# Mutating an antibody against a Saccharospirillum ferredoxin

The surface this antibody covers is a mix of strand, helix and loop. It belongs to a ferredoxin from Saccharospirillum, and it sets patches of aromatic and aliphatic side chains among charged ones, including several glutamates.

Target sequence: MYVLITSKPNEYQAIPGEGLSPVKQFDYFFFNKKRSVFTIAEVTGPGARVVIQEVGENGTRNSIPVKFFESFESVQAAEKELASLAQAGAMDTELVESEVA

Starting antibody Fv: VH: EVQLVQSGAEVKKPGESLKISCKGSGYRFAAYDIGWVRQMPGKGLEWMGFINPNRGRTNYAPSFQGQVTISADKSISTAYLQWSSLKASDTAMYYCARRPLRYDPYDLPSWGQGTLVTVSS VL: DIQMTQSPSSLSASVGDRVTITCRASQSVYNLLAWYQQKPGKAPKLLIYAASNLESGVPSRFSGSGSGTDFTLTISSLQPEDFATYYCQQSIGKLYTFGQGTKVEIK

A model of the two together, with the target as the first chain:
Amino acid sequence: MYVLITSKPNEYQAIPGEGLSPVKQFDYFFFNKKRSVFTIAEVTGPGARVVIQEVGENGTRNSIPVKFFESFESVQAAEKELASLAQAGAMDTELVESEVA
Amino acid sequence: EVQLVQSGAEVKKPGESLKISCKGSGYRFAAYDIGWVRQMPGKGLEWMGFINPNRGRTNYAPSFQGQVTISADKSISTAYLQWSSLKASDTAMYYCARRPLRYDPYDLPSWGQGTLVTVSS
Amino acid sequence: DIQMTQSPSSLSASVGDRVTITCRASQSVYNLLAWYQQKPGKAPKLLIYAASNLESGVPSRFSGSGSGTDFTLTISSLQPEDFATYYCQQSIGKLYTFGQGTKVEIK
């Protein structure tokens, strides 16, 4: 089972927590500005959590059970969903695979 | 600028069908889910469900499952809320709202102006 | 279903007053709670997201706090344009739920 989680530059970071292993990551650009970072993570145990860390000295940190996030049966299913966010043409959007940290 | 423009007010009789619309602009329509919210006269807000316009995937709140149909046509950037047979209890204001970029865990930043539906004999 | 309970159901206050509205969830929603303002005949407007983050263009007199099950919206100095109904909403998962609303009336 895989989950798709989102980070937004300068707003918050979604970090695979206990019971999650990152598999692939994609940078999503809108008019050449990175708007989001998508991480596909594998669920490795029943207590899996996503950590949401807000940016800044006063940013909150919350560990949220994986059951509240959209899940996928395969990495390929998650990738197909992500591809729907990008298209060629006048709306300058791009999805670029990046290295998992 | 993100805009959600809904179809105009409707006056209908019980048993009639109805399809109201919500047209999105200023963003990539297929990348965002569209939800519907009911507000009965003098009452609060009720989440009805949403659609992924790219795949046509819907999720309904339990009390609305089987009561309405949510659909979308991404080629014209439009979502729909539809009844096959209206009841007087369907009298309400109906809002569409855009969810954030898909898989963002947060809230509803953009709303349509509302469509008033009145069902009376 | 996660039930959201607001308190009070209504209140009256004078311009300049500090106003506090509370929202309680039936189970933890972590920080995934939003506050909306709705004026008569208008769509709801997002004020606060993720419990405490002010939406762009919202006056700084609005603030939010809380996590888990107990949340608070504060208006530090009530203005005449703040007459409205306020709703909390949990945004966890796919099934959003709203509080029943709090009507704020200006004396």
């Amino acid at each position: 089972m895989y989950v798709l989680i989102t980070s937004k530059p300068n707003e918050y970071q979604a970090i695979p927590g206990e019971g999650l292993s990152p598999v692939k990551q994609f940078d999503y650009f809108f008019f050449n500005k990175k708007r989001s970072v998508f991480t596909i993570a594998e669920v490795t145990g029943p207590g899996a959590r996503v950590v949401i860390q807000e940016v800044g000295e006063n940013g909150t940190r919350n560990s949220i059970p994986v059951k509240f996030f959209e899940s996928f049966e395969s990495v390929q299913a998650a990738e197909k969903e992500l591809a729907s966010l990008a298209q060629a043409g006048a709306m300058d959007t791009e999805l670029v695979e990046s290295e998992v940290a | 600028e993100v805009q959600l423009v809904q179809s105009g007010a409707e006056v209908k009789k019980p048993g009639e069908s109805l399809k109201i619309s919500c047209k999105g602009s200023g963003y990539r329509f297929a990348a965002y889910d569209i939800g519907w919210v009911r507000q009965m006269p003098g009452k609060g807000l009720e989440w009805m469900g949403f659609i992924n316009p790219n795949r046509g995937r819907t999720n309904y709140a339990p009390s609305f499952q089987g009561q309405v149909t949510i659909s979308a046509d991404k080629s014209i950037s439009t979502a729909y809320l539809q009844w096959s047979s209206l009841k007087a209890s369907d009298t309400a204001m109906y809002y569409c709202a855009r969810r954030p970029l898909r898989y963002d865990p947060y809230d509803l930043p953009s709303w349509g102006q509302g469509t008033l539906v009145t069902v009376s004999s | 279903d996660i039930q959201m309970t607001q308190s009070p159901s209504s209140l009256s206050a004078s311009v300049g007053d500090r106003v506090t509205i509370t929202c309680r969830a039936s189970q933890s929603v972590y920080n995934l709670l939003a506050w909306y303002q709705q004026k008569p005949g208008k769509a709801p407007k997002l004020l606060i997201y993720a419990a405490s983050n002010l939406e762009s263009g919202v006056p700084s007199r609005f603030s939010g706090s809380g996590s888990g099950t107990d949340f608070t919206l504060t208006i530090s100095s009530l203005q005449p344009e703040d007459f409205a109904t306020y709703y909390c909403q949990q945004s966890i998962g796919k099934l959003y739920t709203f509080g029943q609303g709090t009507k704020v009336e200006i004396k």

Numbering runs sequentially along each chain. All structures and outcomes here are computed, and none has been tested in the lab. At each step, a script mutates the best design so far, called the template, and the variant is compared with it.

## Step 1: heavy R28T/P105G

Heavy R28, in CDR-H1, hydrogen bonds to the backbone of target S84 and lies against L85 and Q87. Heavy P105, in CDR-H3, rests on target Y12.

Predicted affinity decreases, and the template stays. Neither new residue can be placed reliably. Glycine may loosen a loop that proline stiffens, but the two effects cannot be separated.

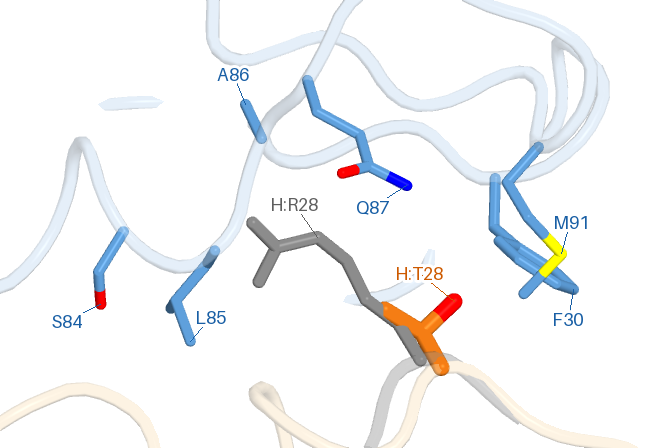
Heavy R28T on the template's pose near target S84, L85 and Q87, with the old side chain gray, the new one orange and target residues blue. Here and below, any dashes link polar atoms that lie close in one sampled model; the discussion ignores those that don't recur across predictions.

## Step 2: heavy Y32H/D104M

In CDR-H1, heavy Y32 hydrogen bonds to target R35. In CDR-H3, heavy D104 forms a salt bridge with target K8 and a hydrogen bond with Y12.

The modelled interface deteriorates, so both mutations are dropped. Heavy H32 finds no lasting partner, and M104 only leans on target Y12. Elsewhere, heavy Y103 leaves target F72, heavy Y106 leaves target Y12, and light K94 loses its salt bridge to target E70. Either mutation could be responsible.

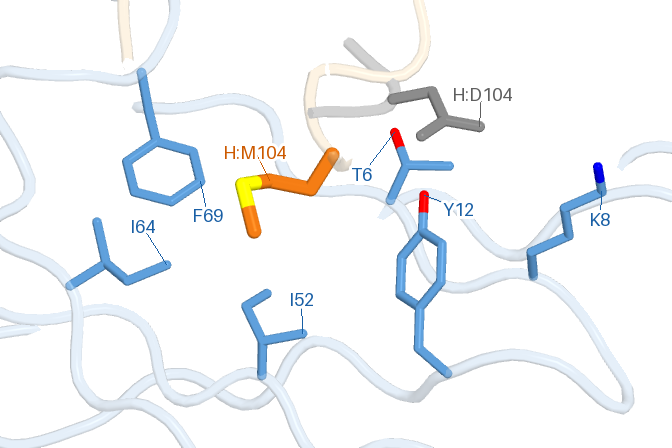
Heavy D104M beside target T6, K8 and Y12.

## Step 3: light N31L

Light N31, in CDR-L1, hydrogen bonds to target E54 and sits against N62.

Leucine is expected to reduce affinity and is not kept. Its position is too uncertain to read contacts from, though a hydrocarbon side chain plausibly suits these polar neighbours poorly.

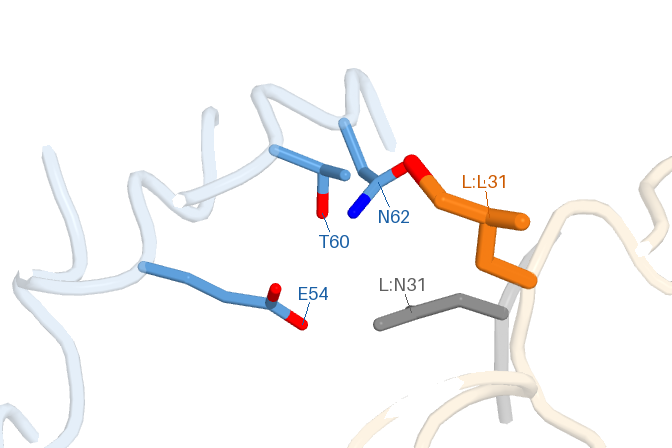
Light N31L with target E54, T60 and N62.

## Step 4: light N31R

The same asparagine, with its contacts to target E54 and N62, now becomes arginine.

Predicted affinity decreases, leaving the template unchanged. Light R31 lies along target T60 and N62 without pairing with E54, and the salt bridge from light K94 to target E70 disappears. Together with step 3, this suggests that the site prefers a compact polar residue.

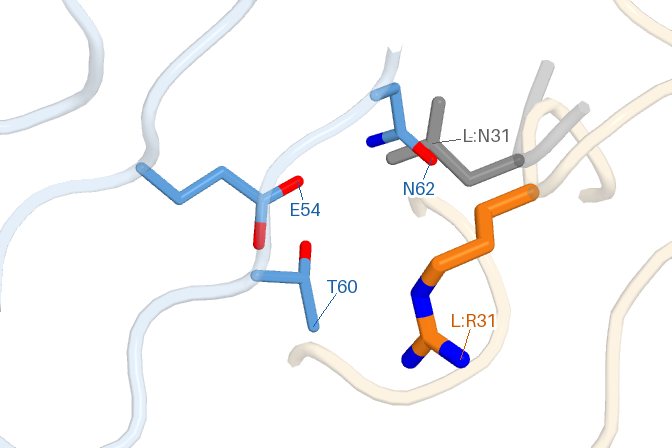
Light N31R with target E54, T60 and N62.

## Step 5: light Y49E

Light Y49 is a framework residue that just grazes target E11.

With glutamate, the modelled interface deteriorates, and tyrosine stays. The mutation puts a negative charge close to that of target E11, making repulsion the likely cause.

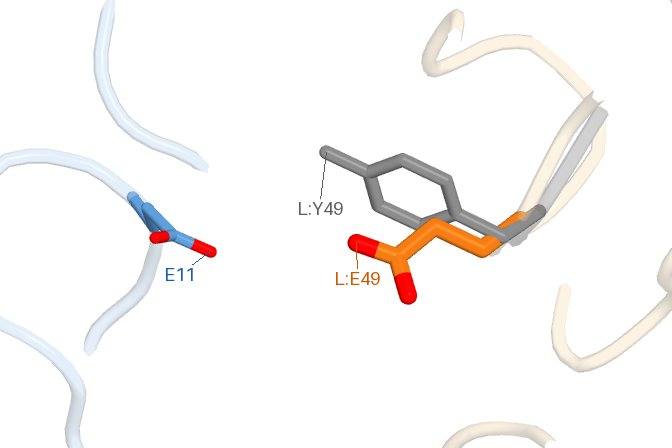
Light Y49E next to target E11.

## Step 6: heavy R28S/P105L

Heavy R28 still contacts target S84, L85 and Q87, and heavy P105 still rests on target Y12.

Predicted affinity increases, and this variant becomes the template. Heavy S28 hydrogen bonds to the backbone of target A88 and G89, while heavy L105 settles against target I52 and F69. Heavy A30 also meets target A88, and heavy D104 packs against target K8. Serine may let CDR-H1 approach more closely, and leucine may bury more hydrophobic surface, but this step cannot divide the credit.

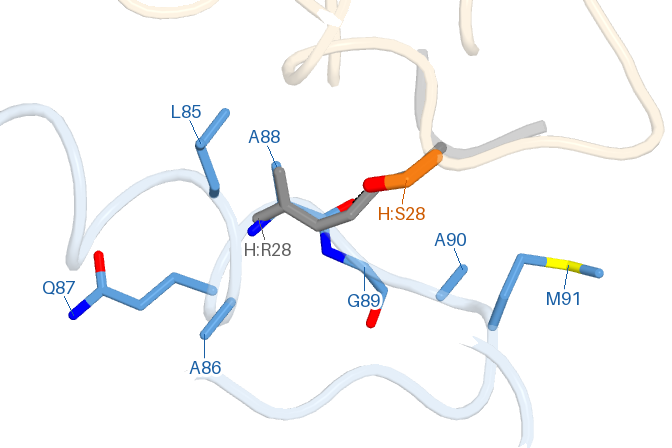
Heavy R28S beside target L85, Q87, A88 and G89.

## Step 7: light I92M

Light I92, in CDR-L3, packs against the ring of target F68.

Methionine is expected to reduce affinity, so isoleucine remains. Light M92 touches the same ring, and the contacts do not explain the difference. The more flexible side chain may cost more to hold in place.

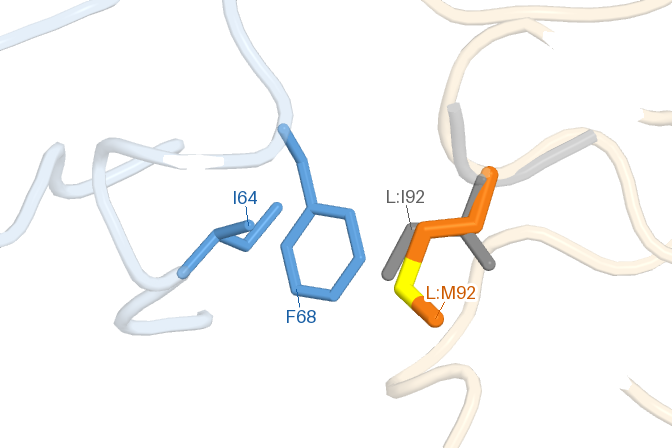
Light I92M near target I64 and F68.

## Step 8: heavy Y106G and light I92T

Heavy Y106, in CDR-H3, lies on target Y12 and hydrogen bonds to E54. Light I92 contacts target F68.

The modelled interface deteriorates, and the pair is discarded. Heavy G106 makes no stable contact, whereas light T92 stays on target F68, joined by light Y30. Heavy S28 loses its bond to target G89, and heavy D104 packs less against target K8. Removing the tyrosine is a plausible cause, although neither mutation is tested alone.

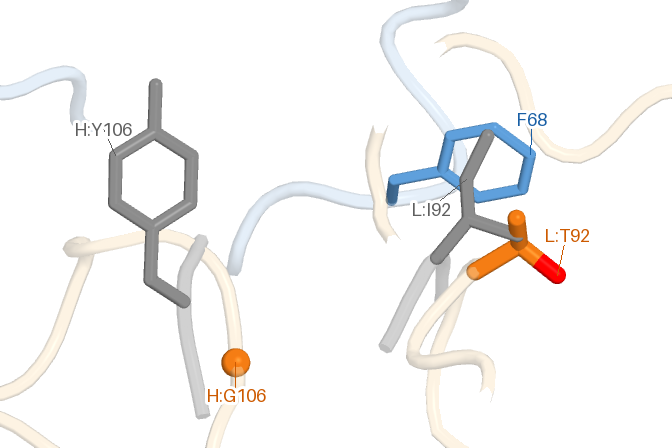
Heavy Y106G and light I92T, with target F68 and the old binder laid onto the new pose.

## Step 9: heavy D104S

In the current template, heavy D104 both packs against target K8 and forms a salt bridge with it.

Predicted affinity increases, and serine joins the template. Heavy S104 only brushes target T6, K8 and Y12, and heavy L105 loses touch with target F69, so the contacts offer no clear explanation. Perhaps a small neutral residue is easier to bury here than a charged aspartate or the bulky methionine of step 2.

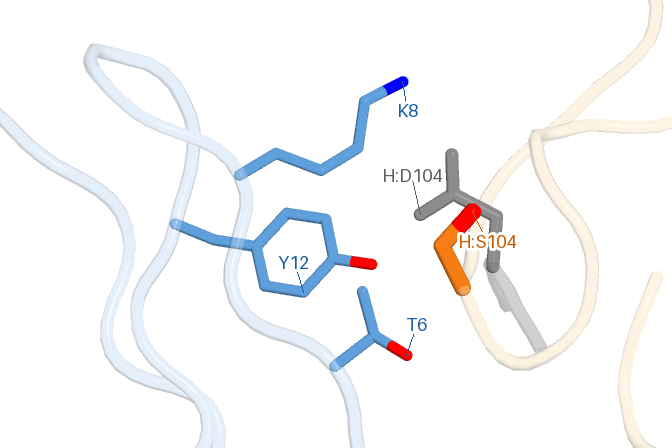
Heavy D104S among target T6, K8 and Y12.

## Step 10: heavy L108T

Heavy L108, late in CDR-H3, has no consistent contact with the target.

Threonine is expected to enhance affinity and is carried forward. It has no regular partner either, but the pose shifts. Heavy S28 now bonds to the backbone of target S84 and packs on L85, and heavy A31 meets target S84. In exchange, heavy A30, N54 and L101 give up contacts with target A88, S84 and Y28, respectively. The effect is probably indirect, through the shape of the loop.

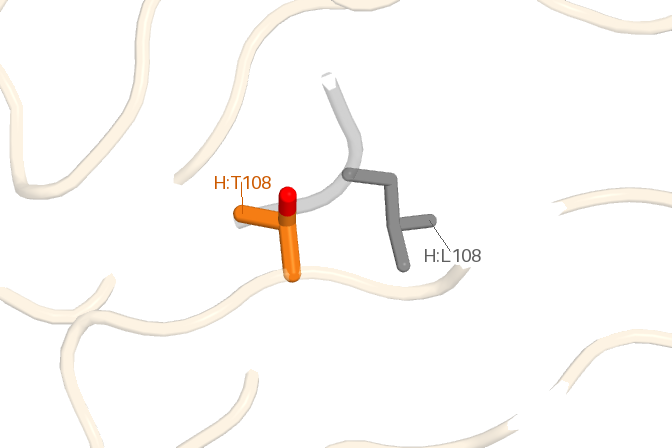
Heavy L108T, with no target residue close enough to draw.

## Step 11: light Y30M

Light Y30, in CDR-L1, covers a hydrophobic patch formed by target I64, P65 and F68.

Predicted affinity decreases sharply, and the tyrosine is retained. Light M30 merely skims target R49, S63 and P65. The pose shifts, bringing heavy R57 into a salt bridge with target E70 but pulling heavy S28 and A31 from their contacts on the target's S84–L85 stretch. A broad ring seems to fill this patch in a way that a slender chain cannot.

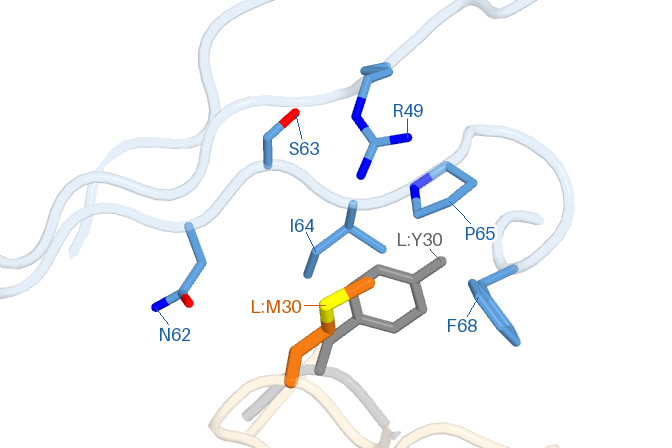
Light Y30M with target R49, S63, I64, P65 and F68.

## Step 12: heavy S28N

Heavy S28 bonds to the backbone of target S84 and nestles against L85.

The modelled interface deteriorates, so serine stays. Heavy N28 does find partners, bonding to target Y28 and the L85 backbone and touching T93. However, heavy A31 leaves target S84, and heavy R102 loses its hydrogen bonds to the backbone of target F68 and E70. The larger residue may gain local contacts at the expense of CDR-H3's fit.

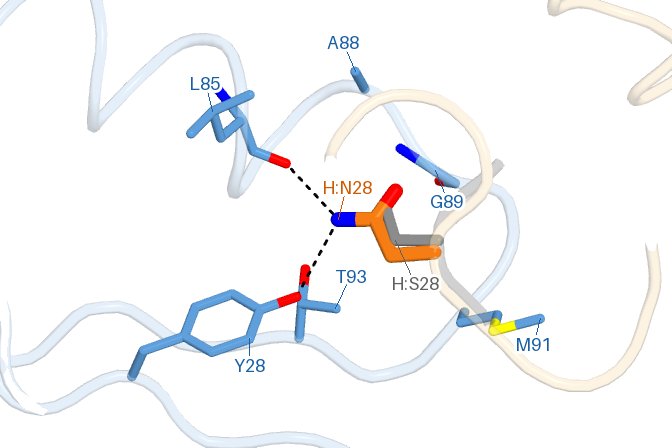
Heavy S28N near target Y28, L85 and T93, with the old binder laid onto the new pose.

## Step 13: light Y30A/I92V

Light Y30 spans target I64, P65 and F68, and light I92 shares the contact with F68.

The pair is expected to reduce affinity greatly and is set aside. Both smaller residues still reach target F68, but light A30 leaves I64 and P65. Heavy S28 and R102 lose their bonds to the target backbone, despite gains elsewhere such as heavy D107 bonding to target Y12. Step 11 makes the missing ring the main suspect, though valine may contribute.

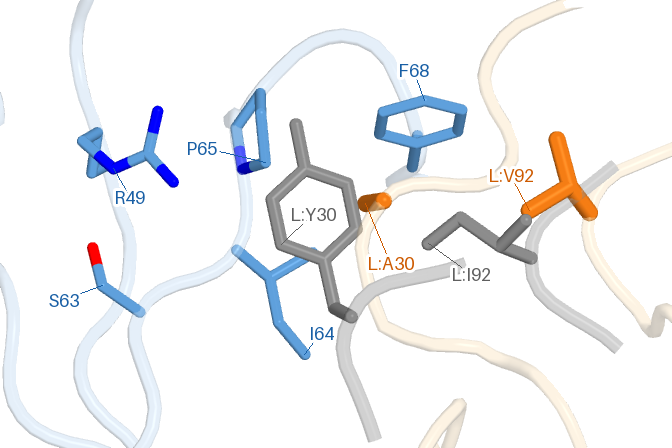
Light Y30A/I92V beside target I64, P65 and F68.

## Step 14: heavy L105P

Heavy L105, which in this template again packs against target F69, reverts to the starting proline.

Predicted affinity decreases, and leucine keeps its place. Heavy P105 makes only glancing contact with target Y12, while heavy S28, A31 and R102 lose contacts with target L85, S84 and F68, respectively. This isolates one mutation from step 6 and suggests that leucine helps through its hydrophobic reach.

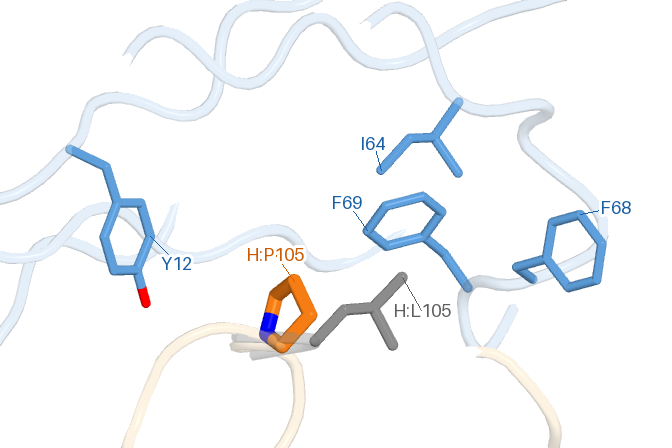
Heavy L105P with target Y12, F68 and F69.

## Step 15: heavy A31M and light N53R

Heavy A31, in CDR-H1, sits against target S84. Light N53, in CDR-L2, hydrogen bonds to target E54.

The modelled interface deteriorates, and neither mutation is adopted. Heavy M31 reaches target Y28, F38 and L85, and light R53 forms a salt bridge with target E54. Yet the pose shifts, and heavy S28 and Y32 lose their hold on target L85. Either long side chain might be displacing the antibody.

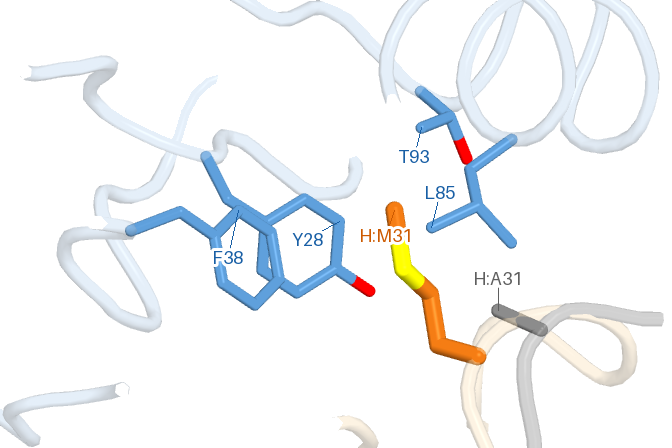
Heavy A31M near target Y28, F38 and L85, with the old binder laid onto the new pose.

## Step 16: light N53R

Light N53, the hydrogen-bond partner of target E54, is now mutated alone.

Predicted affinity again decreases, so the template stands. The salt bridge to target E54 forms, but the pose shifts and heavy S28 and A31 lose their contacts around target S84 and L85. Arginine's length may outweigh its favorable charge. It could account for step 15, leaving the effect of heavy A31M unresolved.

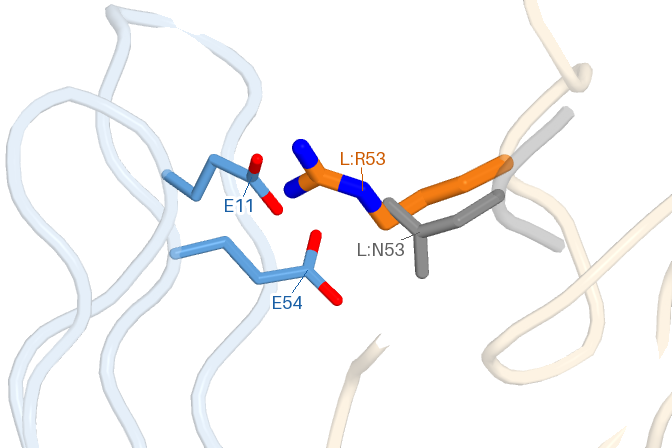
Light N53R near target E11 and E54.

## Step 17: light A50E

Light A50, in CDR-L2, makes only faint contact with target E54.

Glutamate is expected to reduce affinity and is not retained. It sits close to target E54, and the pose shifts, moving heavy S28 from target S84 and L85 to target Y28 and F30. As in step 5, repulsion between like charges is the likely reason.

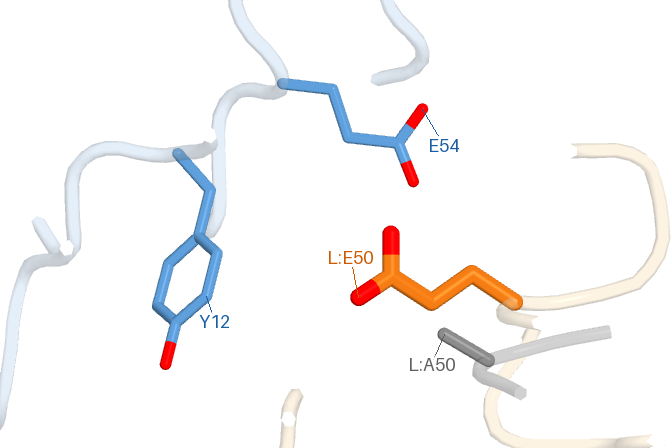
Light A50E beside target Y12 and E54.

## The resulting design

The best design is the template from step 10, with heavy R28S/D104S/P105L/L108T and an unchanged light chain. Its predicted affinity is far higher than the starting antibody's, and its interface is modelled with confidence.

Final sequence: VH: EVQLVQSGAEVKKPGESLKISCKGSGYSFAAYDIGWVRQMPGKGLEWMGFINPNRGRTNYAPSFQGQVTISADKSISTAYLQWSSLKASDTAMYYCARRPLRYSLYDTPSWGQGTLVTVSS VL: DIQMTQSPSSLSASVGDRVTITCRASQSVYNLLAWYQQKPGKAPKLLIYAASNLESGVPSRFSGSGSGTDFTLTISSLQPEDFATYYCQQSIGKLYTFGQGTKVEIK

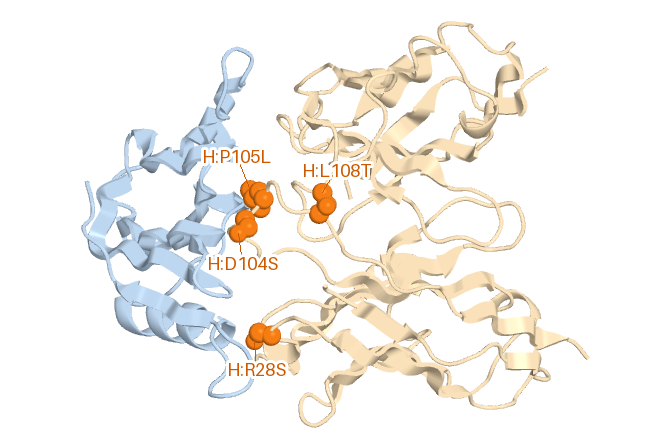
The final complex, with the target pale blue, the binder pale orange and the mutated side chains as orange spheres.

## What this target wants from a binder

The predictions favor hydrophobic cover for target I64, P65, F68 and F69. An aromatic ring at light 30 matters most among the positions tried, supported by isoleucine at light 92 and leucine at heavy 105.

CDR-H3 carries much of the remaining modelled interface. Heavy R102 bonds to the backbone of target F68 and E70, and heavy Y103 packs on target L4 and F38 while bonding to T6 and E81. Heavy Y106 covers target Y12 and I52 and bonds to E54 and N62. Salt bridges join heavy D107 to target K8, and heavy R55 in CDR-H2 to target E70 and E81. None of these residues is mutated alone, so their value is inferred from contacts.

Elsewhere, the predictions favor compact polar residues: serine at heavy 28 against target S84 and L85, serine at heavy 104, which ends up bonded to target T6, threonine at heavy 108, and asparagine at light 31 and 53. They argue against shrinking light Y30, placing glutamate near target E11 or E54, and adding long side chains whose new contacts come at the cost of the fit elsewhere.